Minibinder mutations against a flavodoxin-like domain-containing protein

Target, a flavodoxin-like domain-containing protein: MSSFQIIVGSMLGGTEYVAEAAEEVLIEQGHTTKIHFKPNFSEISQDDQIWLFCTSTHGAGDFPENIENFIHDLKNYDQDLEDLNFMIIAVGDSNYDTFCEAGKTLHNIMLEKKSKPINDIFTIDMVAIDDPEEAAANWIRSNLDRFNDHL

Starting binder: MSLLEKVLEIMKELLKEEFKEAVKEGKSMDELPLFIARQAAEKFAVVREKYPKLRIEPEDIKQVIRDIVREVGFSEEETEEFIKYFIPKFY

A model of the two together, with the target as the first chain:
């Protein structure tokens, strides 16, 4: 059993439902979860946590505005996150050159903080896929053994 | 009237007043789409916190914005150009 902090980068709701679908699978499997739609870095637990990011990419590769303060605080945090594991679901539109750029930037920030990725970034292309919520749920199900191996 | 319909109508009225004020203040066509997107995001975040089980689809929000922009006096073509600015933010 693991504890998940689900950290959402979304302005108008699409990626929030992707995050909720992932959360539902984690709860079904007996994990505890807390979901943050307006994440505040100082209030998000680090101890014995897995951070699951679900974020879209806006503009020229920018983070959604609701997560910008979290990213700023994370980048300026002066301690390493060596005991923290993380996962990323990146939601985007492949018609843009900057597809998933926010997710890649976030991955690099977490590596710089010495945090441990559980898996590769999972990408969801909103123009290519019929059911992004099911895609996220299925990806979580495919990776359940990785959560159990860390405890 | 469903909870969703009530929420969307309240949000429409609140957002319409913000939009009218921004137009009155002289915000440009370069500024207005971003302004209303930020107002919508803020207001719908409050709704989501209060009603966490209420599902609001991106198309519901797009329709609220269309209605507001039209009611203030923009053409159908101008209204759809306004919505195209928001497409990446509906994810």
């Amino acid at each position: 059993m693991s504890s998940f902090q689900i950290i959402v980068g979304s302005m108008l709701g699409g990626t929030e439902y992707v995050a909720e679908a992932a959360e539902e699978v984690l709860i079904e499997q007996g994990h505890t979860t807390k979901i943050h739609f307006k994440p505040n870095f100082s209030e998000i637990s680090q101890d014995d946590q897995i951070w699951l990011f679900c974020t879209s990419t806006h503009g020229a590769g920018d983070f959604p505005e609701n997560i910008e303060n979290f990213i700023h605080d994370l980048k300026n945090y002066d301690q390493d996150l060596e005991d923290l594991n993380f996962m990323i679901i990146a939601v985007g539109d492949s018609n843009y050159d900057t597809f998933c750029e926010a997710g890649k930037t976030l991955h690099n920030i977490m590596l710089e903080k010495k945090s441990k990725p559980i898996n590769d970034i999972f990408t969801i292309d909103m123009v290519a896929i019929d059911d992004p919520e099911e895609a996220a749920a299925n990806w979580i199900r495919s990776n359940l053994d990785r959560f159990n191996d860390h405890l | 009237m469903s909870l969703l319909e009530k929420v969307l109508e309240i949000m429409k009225e609140l957002l319409k007043e913000e939009f009218k004020e921004a137009v009155k203040e002289g915000k440009s066509m370069d500024e207005l789409p971003l302004f209303i997107a930020r107002q919508a995001a803020e207001k719908f975040a409050v709704v989501r916190e209060k009603y966490p089980k209420l599902r609001i689809e991106p198309e519901d929000i797009k329709q609220v914005i269309r209605d507001i922009v039209r009611e203030v006096g923009f053409s159908e073509e101008e209204t759809e150009e306004f919505i195209k600015y928001f497409i990446p933010k509906f994810y």

All structures and binding effects described here were predicted by computation, and none was measured.

1. P52D/R55K/Y91I left the binder's predicted hold on the target far looser than at the start. Binder Tyr91 had hydrogen-bonded to target Ser10, Gly14, Thr15 and Asp93 and rested against Met126, while binder Arg55 had formed a salt bridge with target Glu133. Pro52, in a binder loop, had no lasting contact. The mutant could not be placed reliably on the target, and no single mutation could be blamed.

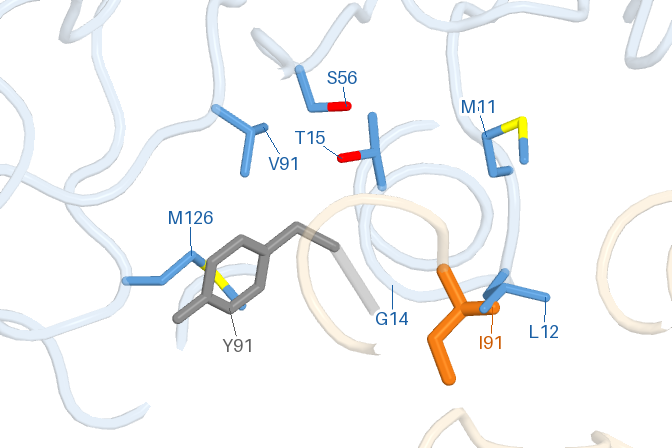
Y91I laid onto the earlier pose near target Gly14, Thr15 and Met126, with the old side chain gray, the new one orange and target residues blue. Dashes in these pictures mark polar contacts in a single prediction; the discussion ignores those that don't recur across predictions.

2. In the computational screen, L34K was predicted to leave binding about unchanged. Leu34, on the binder's second helix, had only grazed target Glu65, and lysine formed no steady pairing with that acid despite its opposite charge. The starting design remained the running best.

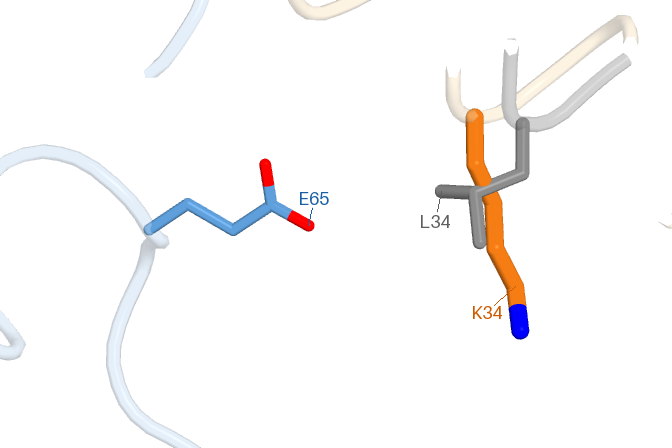
L34K beside target Glu65.

3. R38Y appeared neutral for modelled binding. Arg38, also on the second helix, had formed a salt bridge with target Glu65, whereas tyrosine leaned on target Met11. The new nonpolar contact may have offset the lost charge pair, and the mutation was not kept.

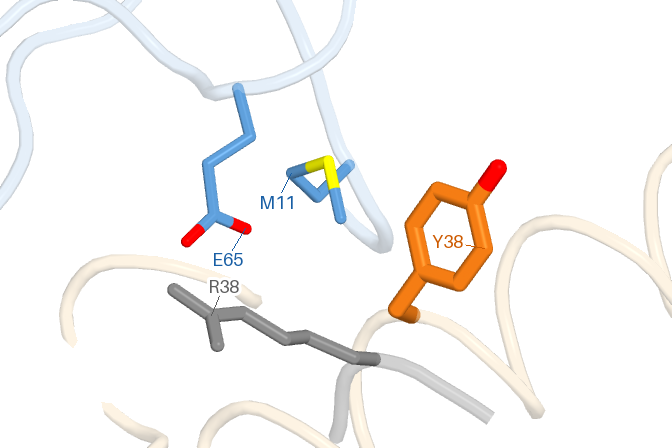
R38Y with target Met11 and Glu65.

4. K89Y tightened the predicted hold. Lys89, on the binder's fourth helix, had lain against target His58, and tyrosine reached both His58 and Met11, probably because a broad ring could span the two loops. Backbone hydrogen bonds also appeared from binder Lys84 to target Tyr96 and from binder Phe90 to target Gly14. This mutant became the running best.

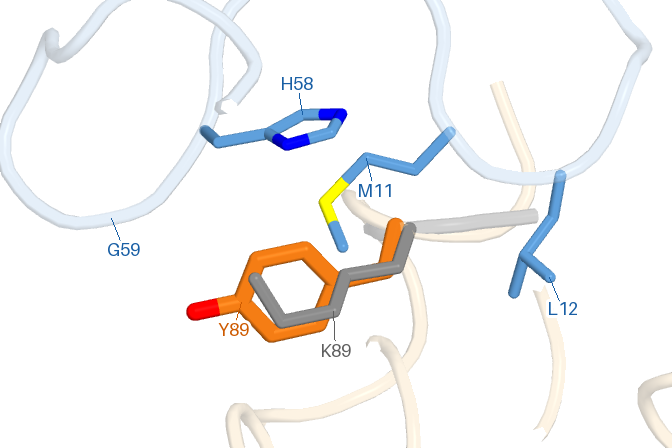
K89Y among target Met11, Leu12, His58 and Gly59.

5. P58Y was predicted to make little difference to binding and was set aside. Pro58, on the binder's third helix, had only brushed target Gly14. The larger tyrosine found no steady partner, and binder Ile61 lost its contact with target Leu12.

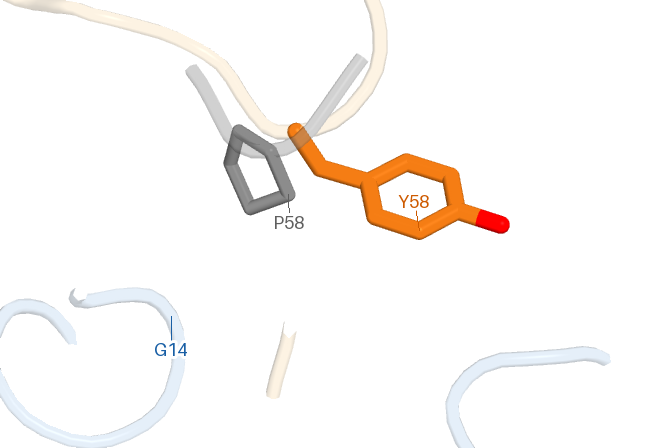
P58Y near target Gly14.

6. A37G appeared to compromise computed binding and was dropped. Ala37, on the binder's second helix, had lightly touched target Met11 and Leu12, while glycine made no lasting contact. That methyl group may have filled a useful space, or the more flexible glycine may have destabilized the helix.

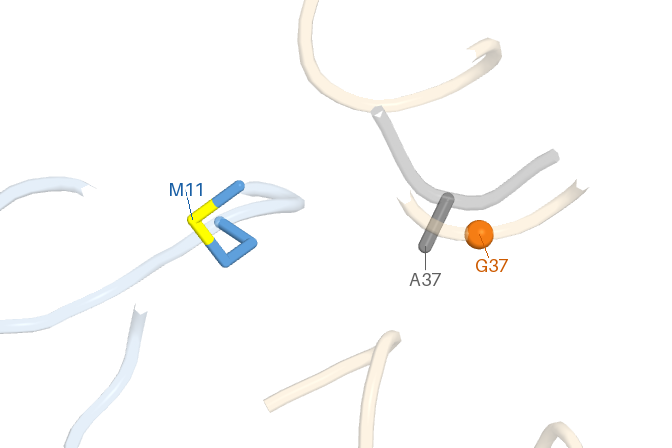
A37G next to target Met11.

7. Q39E/I87V/Y89F left the predicted hold much as it was, so the running best stood. Binder position 39 made no steady contact either way, and Val87 skimmed target Asp93 and Tyr96 as isoleucine had. Binder Phe89 preserved the packing against target Met11 and His58, suggesting that the ring mattered more than its hydroxyl, although that change was not tested alone.

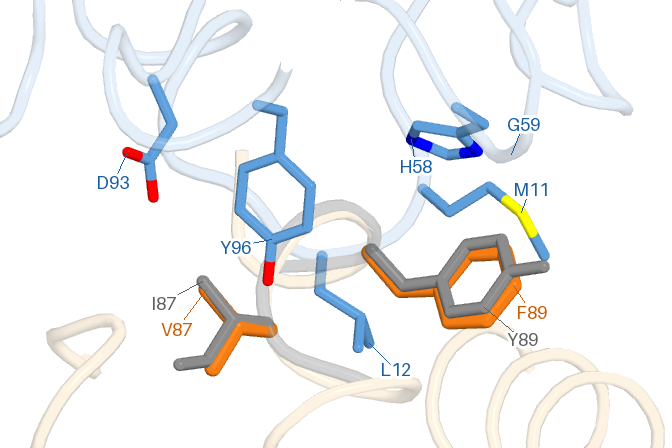
Y89F and I87V with target Met11, His58, Asp93 and Tyr96.

8. In the screen, K84F was predicted to strengthen binding. This fourth-helix position kept its backbone hydrogen bond to target Tyr96 and now also laid a ring against that tyrosine, a plausible source of the gain. Elsewhere, binder Arg38 picked up target Met11, and binder Tyr91 lost its bond to target Ser10. K84F joined K89Y in the running best.

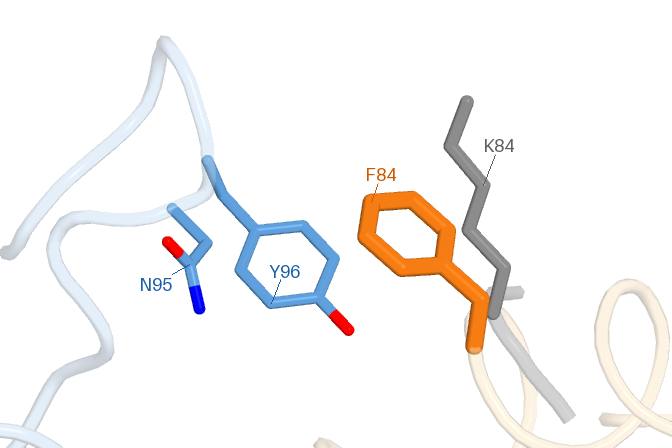
K84F beside target Asn95 and Tyr96.

9. F44Y appeared neutral in the predictions. Phe44, on the binder's second helix, had sat against target Leu12. Tyrosine kept that contact, reached target Gly13 and hydrogen-bonded to target Tyr17. The cost of stripping water from the hydroxyl may have cancelled the benefit, and the running best was unchanged.

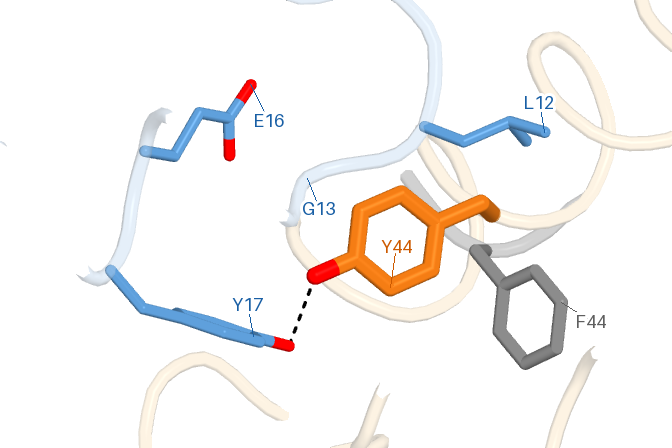
F44Y among target Leu12, Gly13, Glu16 and Tyr17.

10. A41V made the modelled hold tighter and entered the running best. Both alanine and valine at this second-helix position pressed against target Met11, but the larger valine perhaps fitted that nonpolar side chain more snugly. Binder Arg48 also gained contact with target Leu12, while binder Arg38 lost touch with Met11.

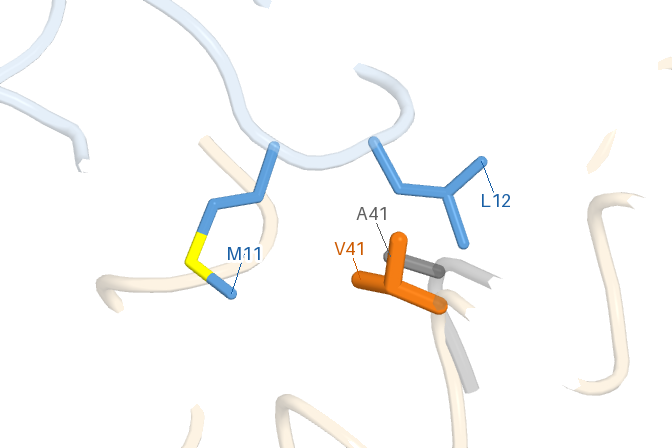
A41V facing target Met11 and Leu12.

11. V41A/F44Y/F90L was predicted to strengthen binding and became the running best. Binder Ala41 still met target Met11, and Tyr44 again bonded to target Tyr17. On the fourth helix, Leu90 kept the backbone bond to target Gly14 but gave up phenylalanine's packing against Leu12. Binder Ala40 now met Leu12, and binder Arg48 gained a salt bridge with target Glu20. This sequence differed from mutant 9 only by F90L, which pointed to leucine as helpful, at least alongside Tyr44. Its smaller size may have let neighboring residues settle against the target.

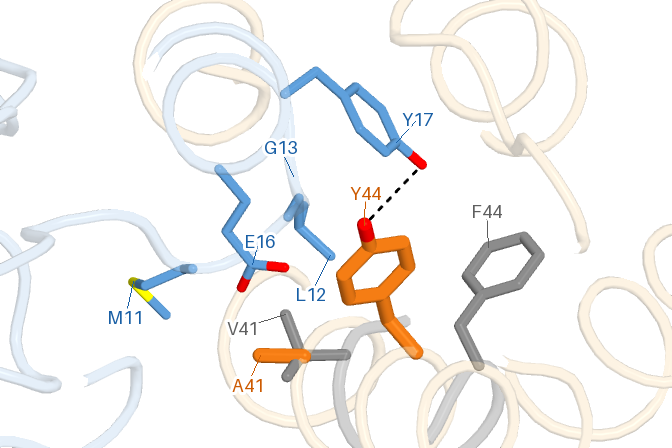
F44Y and V41A with target Met11, Leu12, Gly13 and Tyr17.

12. Y89T appeared to compromise modelled binding, so the binder kept Tyr89. Threonine still touched target His58, but a short, branched side chain offers less surface than a ring and suits a helix poorly. Together with the lysine and phenylalanine results, this suggested a preference for an aromatic residue here.

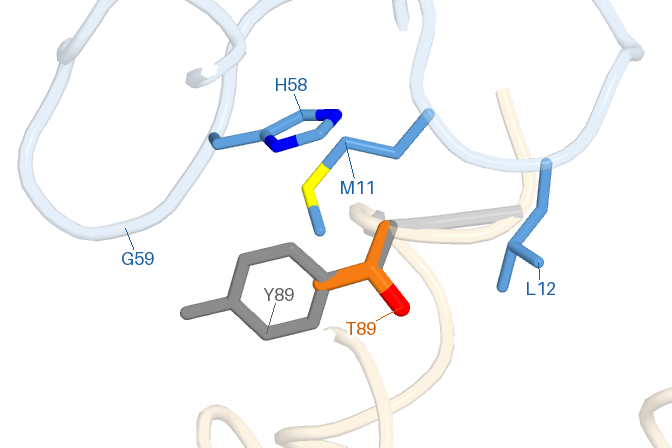
Y89T near target Met11, His58 and Gly59.

13. F86W loosened the predicted hold relative to the running best and was discarded. Both rings at this fourth-helix position rested on target Leu12, but with tryptophan, neighboring binder Ile87 lost its packing against target Tyr96. The extra bulk may have nudged the helix out of place.

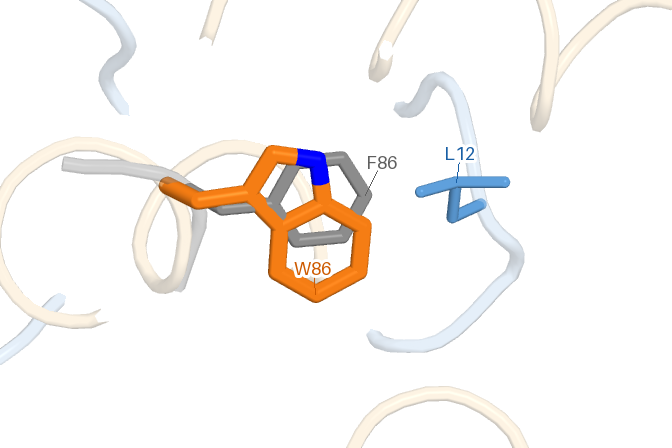
F86W beside target Leu12.

14. I56L was predicted to leave binding essentially unchanged and was not carried forward. This binder loop residue bonded to target Tyr17 through its backbone, which probably explained the tolerance for a similar side chain. Binder Tyr44 gained a hydrogen bond to target Glu16, while binder Ile61 came away from target Leu12.

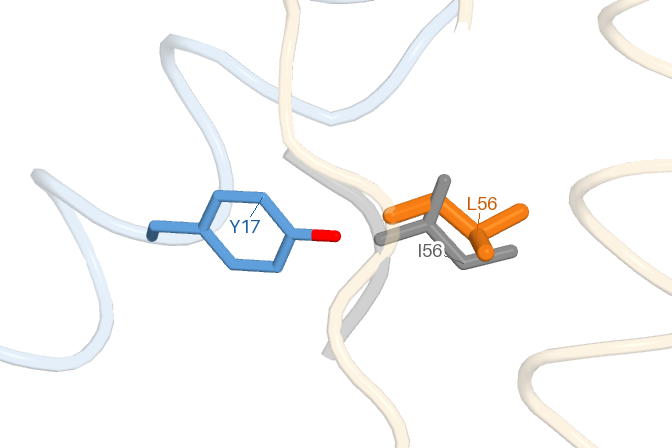
I56L next to target Tyr17.

15. A37R appeared to impair computed binding, and alanine stayed. Arginine replaced the light contact with target Met11 and Leu12 with a salt bridge to target Glu65. Other contacts formed too, but binder Pro88 lost its backbone hydrogen bond to target His58. Since glycine had also fared worse, the site seemed to suit a small side chain that supports a helix.

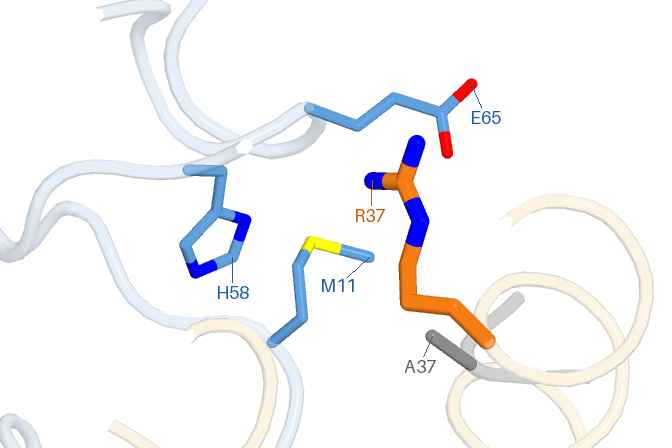
A37R with target Met11, His58 and Glu65.

16. L90E left the predicted hold far looser and was rejected. The backbone bond from binder position 90 to target Gly14 survived, so the contacts alone did not explain the drop. A likely cause was the cost of placing a charge near nonpolar target Leu12, where both phenylalanine and leucine had been accommodated.

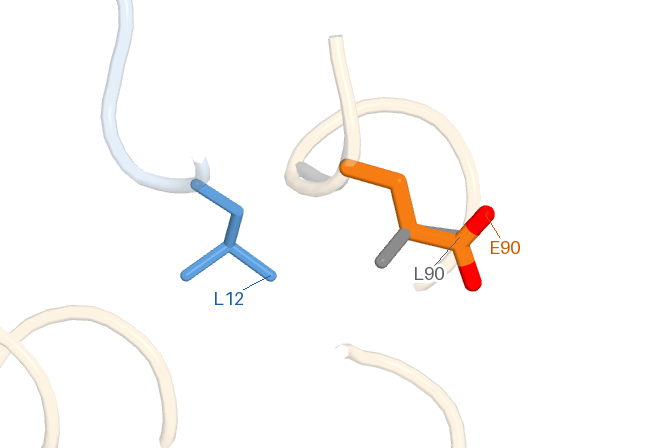
L90E near target Leu12.

The best design overall was mutant 11, which carried F44Y/K84F/K89Y/F90L and was predicted to bind far better than the start.

Final binder: MSLLEKVLEIMKELLKEEFKEAVKEGKSMDELPLFIARQAAEKYAVVREKYPKLRIEPEDIKQVIRDIVREVGFSEEETEEFIFYFIPYLY

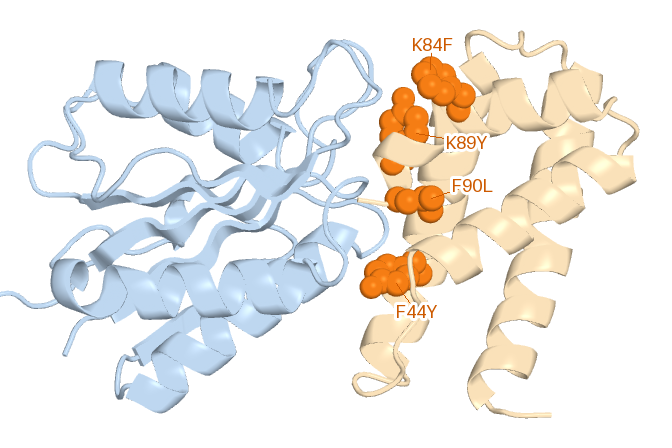
The final complex, with the target pale blue, the binder pale orange and the side chains that differ from the start as orange spheres.

For this target, the predictions favored nonpolar packing against its loops, especially from the binder's fourth helix: an aromatic ring at 84 for target Tyr96, another at 89 for target His58, and leucine at 90, at least when paired with Tyr44. Around target Met11 and Leu12, size appeared to matter. Alanine suited binder position 37 and phenylalanine suited 86, while valine helped at 41 but was not tried in the final combination.

Polar contacts completed the favored interface. Binder Arg38 paired with target Glu65, Arg48 with Glu16 and Glu20, and Arg55 with Glu133, although Arg38 was replaceable by tyrosine. The backbones of binder Ile56 and Pro88 bonded to target Tyr17 and His58, and the binder's terminal Tyr91 engaged target Ser10, Thr15, Asp93 and Met126.

The predictions argued most strongly against glutamate at binder position 90 and the combined P52D/R55K/Y91I change. They also disfavored glycine or arginine at 37, tryptophan at 86 and threonine at 89, and an added hydrogen bond or salt bridge was no guarantee of tighter predicted binding.